# Fitting a minibinder to a DUF5655 protein, swap by swap

Let's begin with the surface the binder covers. It belongs to a DUF5655 domain-containing protein from Alphaproteobacteria, and it is mostly helical, with exposed hydrophobic side chains set among charged and polar ones. An 86-residue minibinder lays two helices across it.

Here is the target: MALSPEEMDAAVLANLHARTGRSTEDWLDLIAAAGPFAKPGEAVAWLKTQYQLGHVTAQILVRHFNKRAAPRVAAVTTQEVLGQAGAARLDQLLDRLGQDVPNVQVFVRQTYVGIGTSRQFGVAVRPKSGPALLWLALVAQDRSQSPLPTAPKLGGSDRFTLLLAVSEDDDLARIVAHLRAAALAGR

And here is the starting binder: DDDDDDEDFKPFTSDDLRDIFQEAIENMLEDFEGDEDLVEIYIRSKIKDYLILYKGYSDEAAERLVEKNKKDIRKGVRRLFKKLRR

Predicted structure:
């Protein structure tokens, strides 16, 4: 029992030039040039479609690309992304949501905070202007049944179609109800 | 299928999962002479990555799903490993 999955992945990367005609660095440059991708799965699908790579090879490349990019960009906190007031409000909302929905997590990125359980069901961003503390883009089970405005494409996915602006004076229970519905729809 | 917090996962339920099994085993046969135990460990890792990267699961939820299905994964590995090793 000598090898870890990471060591086995390293062997795949070491053999890429022989297997594909491009070095690992060439593949990473292609991913960078095609991006940015909103989520890793889009990059994987792109590699499979455009270059006919196997799913495992594509996954390894995308993981390696993300790992390289992460050391060049300092990790950010929820407060750095959303601002102090937005981050505090998100904490309040997710604490309340957690009473009913297990395993709620955040996924902090450079310009947004993903929200999910086993899958992401929303993203939070800092509004550039106006009175809102946060914008939330949420999954809908049926977009046509919601009176909420359509969200722009946030977090690199068209799954988050409902826009919910959160102001300082909003009723938290109302916002949590929207989050709960999104969590159920996003499962 | 969508009644609990975890998505129901069964090996070989999609073309992507079948491709993962086959590609992972082929890589292992090429580079590591086909130790079945190593192959199983590797496939579990690649299914976890699929769940995280492609399906959007958290690390913990993905690990839980892989562990929950480890007997089915092992069975699938043995069947395909035997077929490809010929």

The binder's first helix runs past target K48, H55 and V56 toward N15 and R19. Its second returns past target P5, M8 and D9 toward R63 and P40.

Every structure and outcome here comes from computation, with nothing measured at the bench. Each mutant is made from, and compared with, the best design so far, which I call the incumbent.

## 1. L38G and Y42W

We start with two swaps in the second helix, L38G and Y42W, and the pair is computed to be unfavorable. In the starting design, binder L38 rests against target L3, while binder Y42 touches target P5 and M8 and hydrogen-bonds to D9. Glycine removes a side chain and tends to loosen a helix, and tryptophan demands extra room. Either could hurt, but the mutant cannot be placed reliably on the target, so we have no new contacts to inspect.

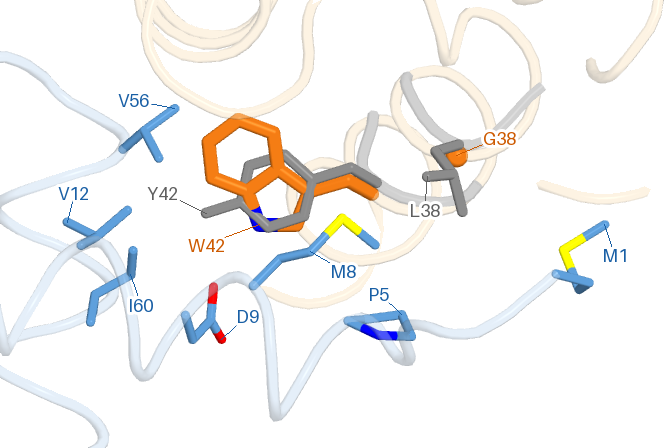
Y42W and L38G are overlaid on the earlier pose, with old side chains in gray, new ones in orange, and target residues, including P5, M8 and D9, in blue. Dashes in these pictures mark polar contacts in a single prediction; the text counts only contacts that most of the models share.

## 2. I20F and Y42L

Pairing I20F with Y42L is also computed to be unfavorable. Binder I20 normally lies against target H55 and V56, where a phenyl ring may fit poorly. At binder position 42, leucine gives up both the ring and the hydroxyl. With no dependable pose, we cannot divide the blame, and the starting design remains the incumbent.

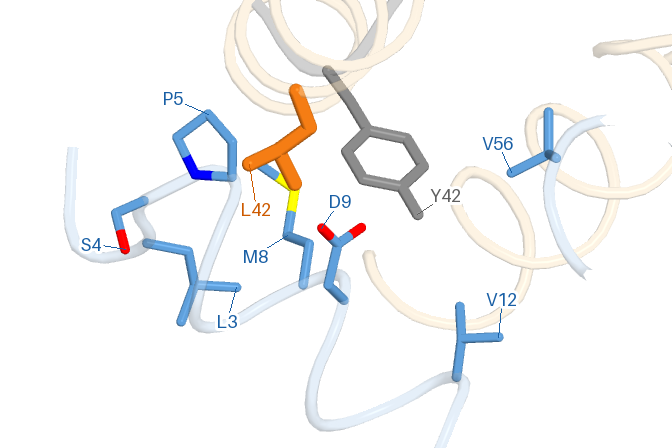
Y42L is overlaid on the earlier pose near target P5, M8 and D9.

## 3. Y42F and Y54M

Now take Y42F with Y54M, a combination computed to be strongly favorable. Binder F42 gives up the tyrosine's contacts with target P5 and D9, keeps M8, and gains V12, V56 and I60. Binder M54 touches target G41, V44 and H55, just as Y54 does. Nearby, binder M28 moves from target M8 to V12.

My reading is that shedding the hydroxyl lets the ring at position 42 settle into a hydrophobic patch. But the swaps arrive together, so neither can claim the gain alone. Both go forward in the new incumbent.

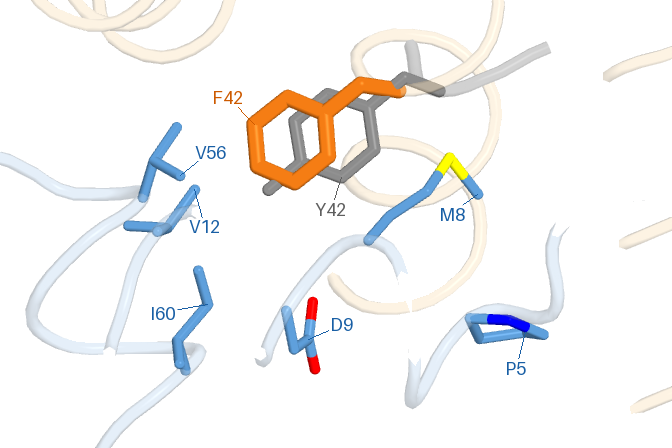
Y42F is shown among target P5, M8, D9, V12, V56 and I60.

## 4. D49F

On its own, D49F is computed to be strongly unfavorable. Binder D49 sits against target Q59 and forms a salt bridge with target R63. It also lies near target D9, so you might expect removing its charge to relieve some repulsion. Yet the mutant has no reliable placement, which suggests that losing the salt bridge, or adding a bulky ring at this polar spot, outweighs any relief.

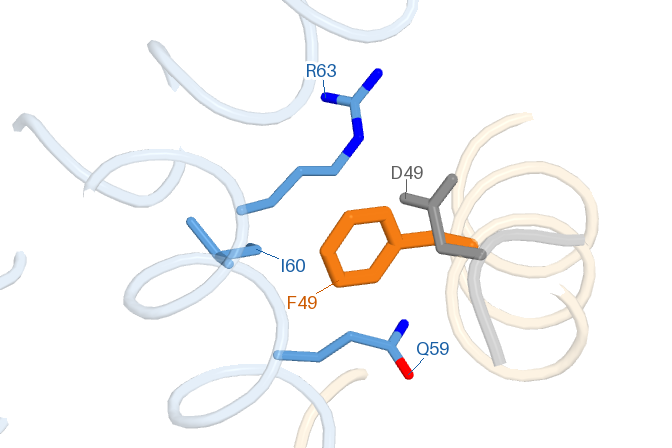
D49F is laid onto the earlier pose beside target Q59, I60 and R63.

## 5. I20E

Over in the first helix, I20E is computed to be unfavorable by a wide margin. The binder's isoleucine covers target H55 and V56, and with glutamate there, the prediction finds no convincing arrangement. A likely explanation is the cost of pulling a carboxylate out of water and pressing it against a valine.

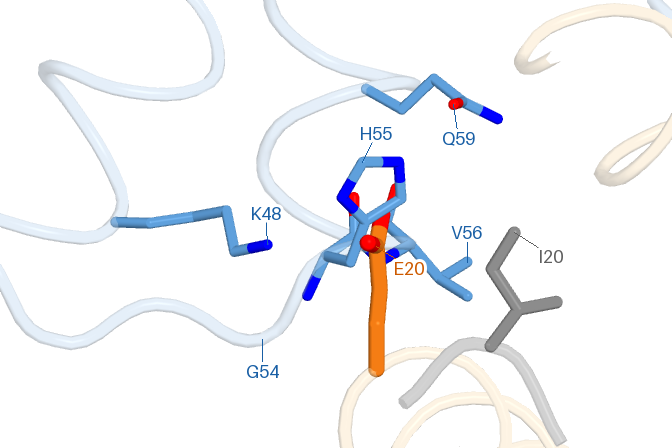
I20E appears on the earlier pose with target K48, H55 and V56.

## 6. L53Y

Next is L53Y, computed to be unfavorable. Binder L53 contacts target P40 and Q59, and the tyrosine keeps those same partners. Elsewhere, binder D49 is no longer close to the like charge of target D9, which hardly sounds harmful. The contacts do not explain this result, and we keep the leucine.

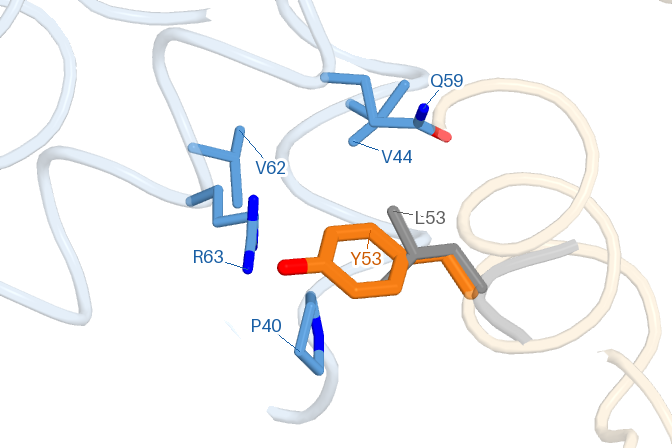
L53Y is shown near target P40 and Q59, with the old binder laid onto the new pose.

## 7. F42M

The swap F42M is computed to be strongly unfavorable. Recall that binder F42 spans target M8, V12, V56 and I60. Methionine is hydrophobic too, yet this mutant cannot be positioned with confidence. Greasiness alone therefore seems insufficient: the patch appears to prefer a flat, rigid phenyl ring to a flexible chain.

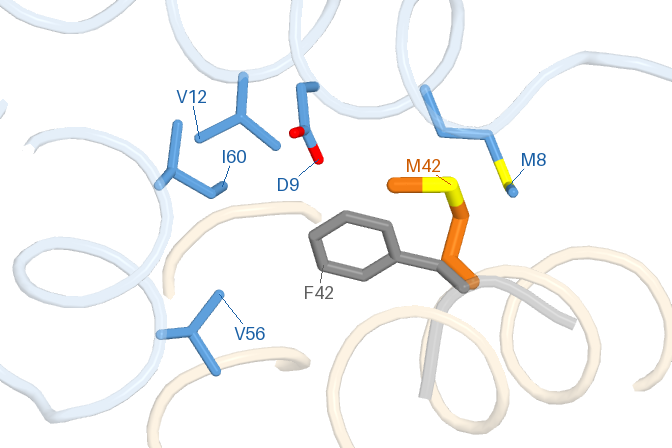
F42M is overlaid on the earlier pose among target M8, V12, V56 and I60.

## 8. D16T and D49F

Together, D16T and D49F are computed to be strongly unfavorable. They remove the charges that pair binder D16 with target K48 and binder D49 with target R63, and no trustworthy pose emerges. Since D49F is already very costly alone, we learn little about the threonine.

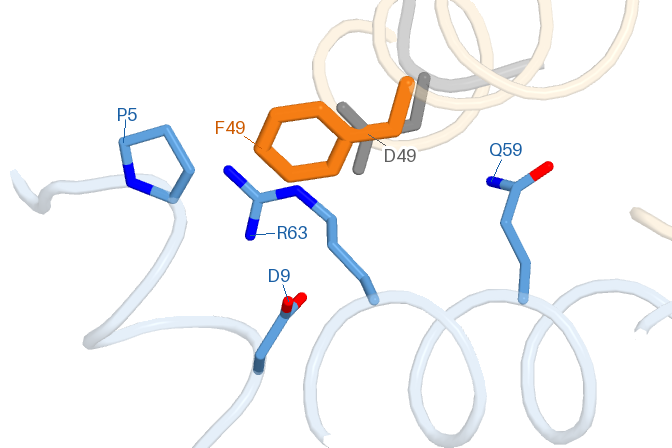
This mutant's D49F is laid onto the earlier pose near target D9, Q59 and R63.

## 9. E23K and K46A

For E23K with K46A, the computed effect is again strongly unfavorable. Binder E23 hydrogen-bonds to the backbone of target H55, V56 and T57, and to the T57 side chain. A carboxylate suits such a spot, where a helix begins and backbone NH groups need acceptors, and lysine cannot play that role.

Meanwhile, alanine removes the side chain with which binder K46 forms a salt bridge to target D9 and leans on target V56. The mutant's placement is uncertain, and either swap could be responsible.

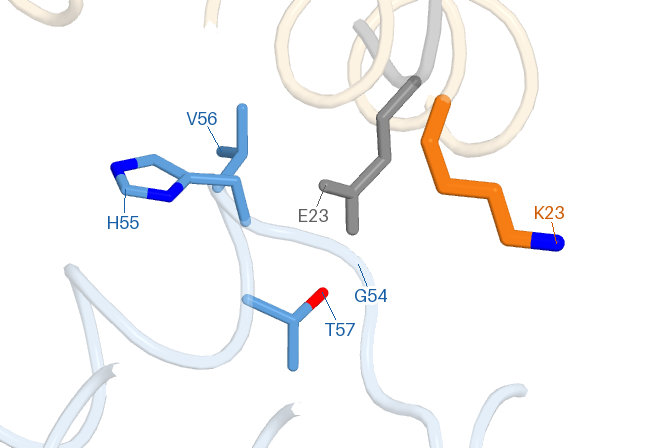
E23K is overlaid on the earlier pose beside target G54, H55, V56 and T57.

## 10. D16H

Here D16H comes alone, and it is computed to be strongly unfavorable. Binder D16 pairs with target K48 and touches target H55, whereas the histidine holds no consistent contact. Binder I20 also loses its contact with target V56. I infer that the aspartate's salt bridge helps pin down this end of the first helix.

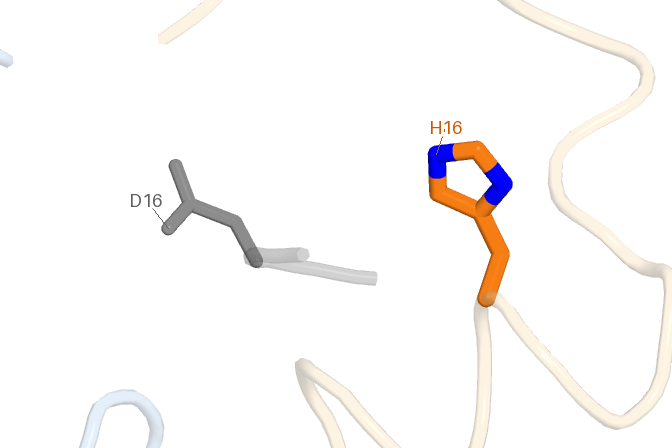
D16H is shown in close-up, with the old binder laid onto the new pose.

## 11. D31G

Farther along that helix, D31G is computed to be unfavorable. Binder D31 hydrogen-bonds to target N15 and forms a salt bridge with target R19, and glycine keeps neither. The binder shifts: its I41 and S45 reach target P5, while its M28 leaves target V12 and V56. The new contacts apparently fail to repay the losses.

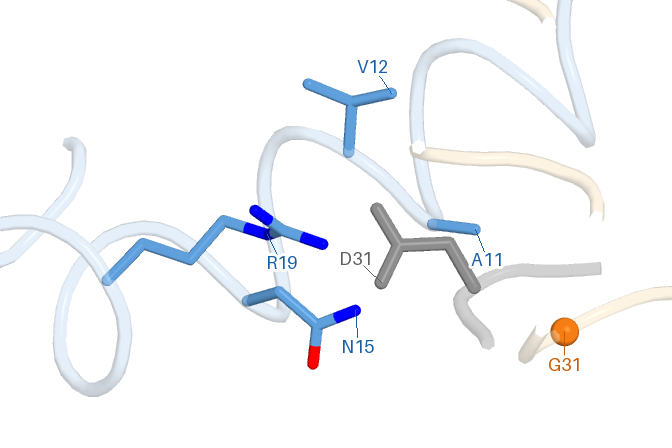
D31G is shown with target A11, V12, N15 and R19.

## 12. F32Y

F32Y adds only a hydroxyl, yet it is computed to be strongly unfavorable. Binder F32 lies on target M8 and V12, while the tyrosine lies on L3 and M8. The pose moves, separating binder D31 from target N15 and binder F42 from target V12. Plausibly, the hydroxyl is hard to accommodate in this nonpolar cluster. Our incumbent is still mutant 3.

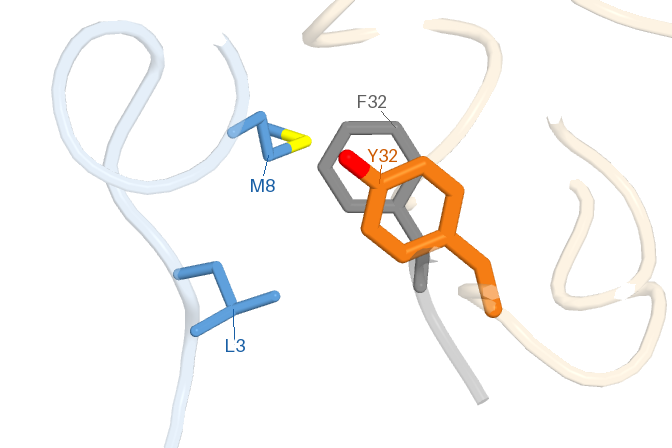
F32Y is shown beside target L3 and M8, with the old binder laid onto the new pose.

## 13. S45H

Back in the second helix, S45H is computed to be favorable. Binder S45 only grazes target P5 and M8, whereas histidine rests against P5. Binder L38 also gains a contact with target M8. The larger side chain probably closes a gap, and aromatic rings often sit well against proline. We carry H45 forward, alongside F42 and M54, in the new incumbent.

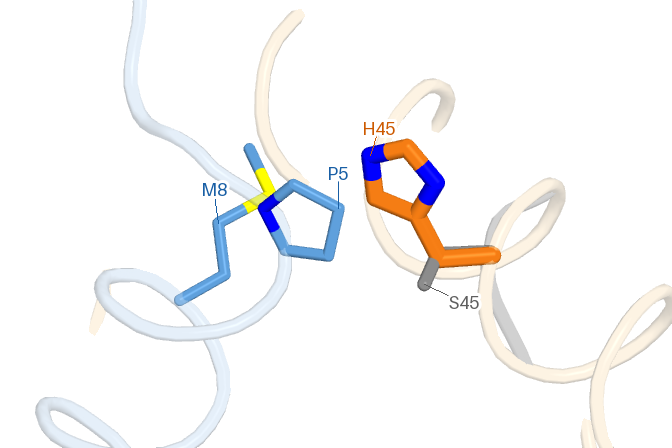
S45H is shown near target P5 and M8, with the old binder laid onto the new pose.

## 14. K46H

Against that incumbent, K46H is computed to be unfavorable. The histidine retains the lysine's contacts with target V56 and Q59, touches I60, and makes side-chain hydrogen bonds to D9 and Q59. However, the salt bridge to target D9 disappears, and binder M28 trades target V12 and V56 for M8. Hydrogen bonds from a mostly neutral histidine seem an incomplete substitute for lysine's charge, so K46 stays.

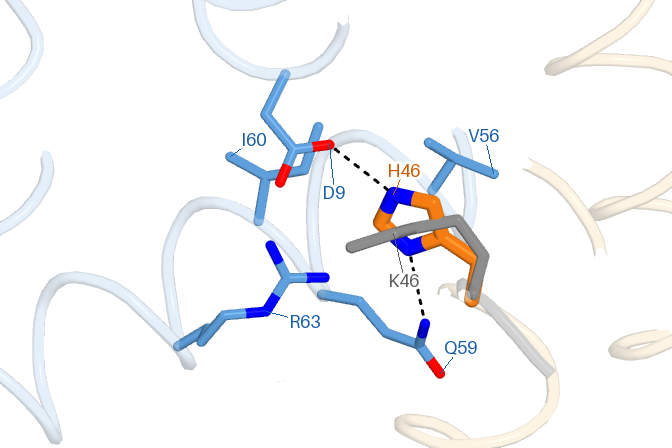
K46H is shown among target D9, V56, Q59 and I60, with the old binder laid onto the new pose.

## 15. D31L

With D31L, the computed outcome is strongly unfavorable. Leucine still touches target V12 and N15, but it cannot make the aspartate's hydrogen bond to N15 or salt bridge to R19. Binder F32 also loses target V12, and binder L38 loses target M8. Since glycine and leucine both fare worse here, the position seems to depend on the carboxylate's polar interactions.

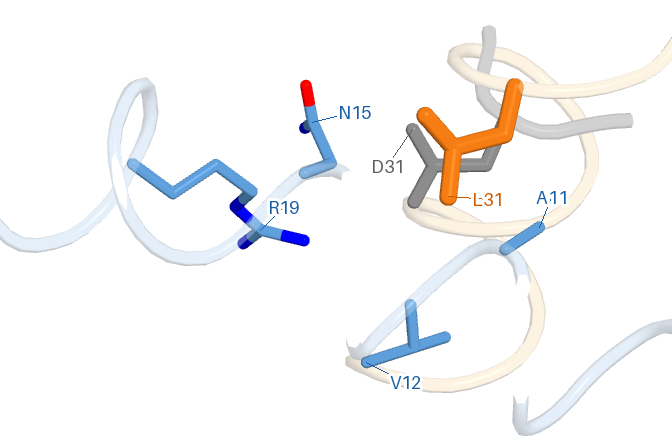
D31L appears alongside target A11, V12, N15 and R19.

## 16. L38M

The swap L38M is computed to be essentially neutral. Methionine keeps the leucine's contact with target M8 and adds target L3, while binder H45 now touches M8 too. These extra contacts at the edge of the site bring no evident benefit, and the incumbent keeps its leucine.

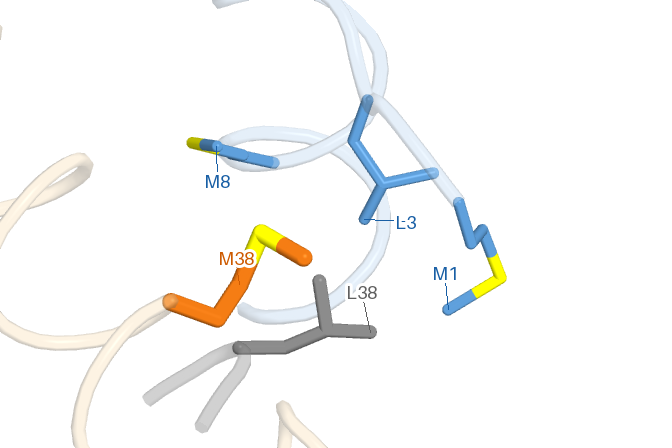
L38M is shown with target M1, L3 and M8.

## What this target wants from a binder

The best design overall is mutant 13, carrying Y42F, S45H and Y54M. It is computed to be far more favorable than the start, and its interface is predicted with confidence.

Here is its sequence: DDDDDDEDFKPFTSDDLRDIFQEAIENMLEDFEGDEDLVEIFIRHKIKDYLILMKGYSDEAAERLVEKNKKDIRKGVRRLFKKLRR

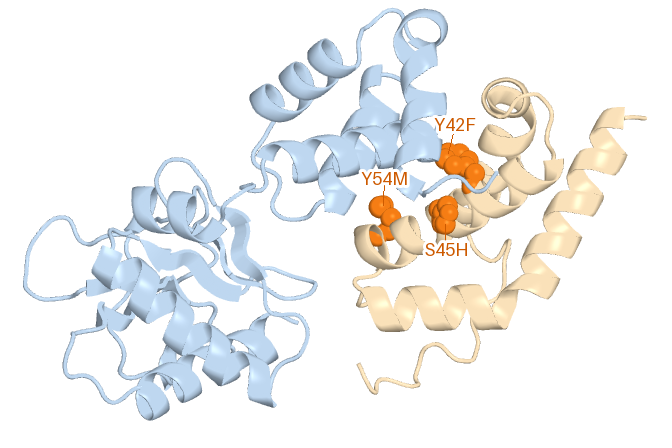
The whole final complex has the target in pale blue and the binder in pale orange, with the Y42F, S45H and Y54M side chains as orange spheres.

So what do the predictions favor? First, they favor a nonpolar center, with binder F42 over target M8, V12, V56 and I60, binder F32 on target M8 and V12, and binder I20 against target H55 and V56. Toward the edges, they prefer histidine to serine at binder position 45, facing target P5, and leucine to tyrosine at binder position 53. Binder position 38 accepts leucine or methionine, and M54 belongs to the best design without its own contribution being isolated.

Second, they favor matched charges around that center: binder D16, D31 and D49 opposite target K48, R19 and R63, and binder K46 opposite target D9. Binder E23 also looks well suited to the target backbone from H55 to T57, although it is never swapped alone.

Finally, they argue against a charge at binder position 20, a hydroxyl on the ring at 32, or a flexible chain in place of the ring at 42. And they caution against trading away a salt bridge, even when the replacement still touches the target.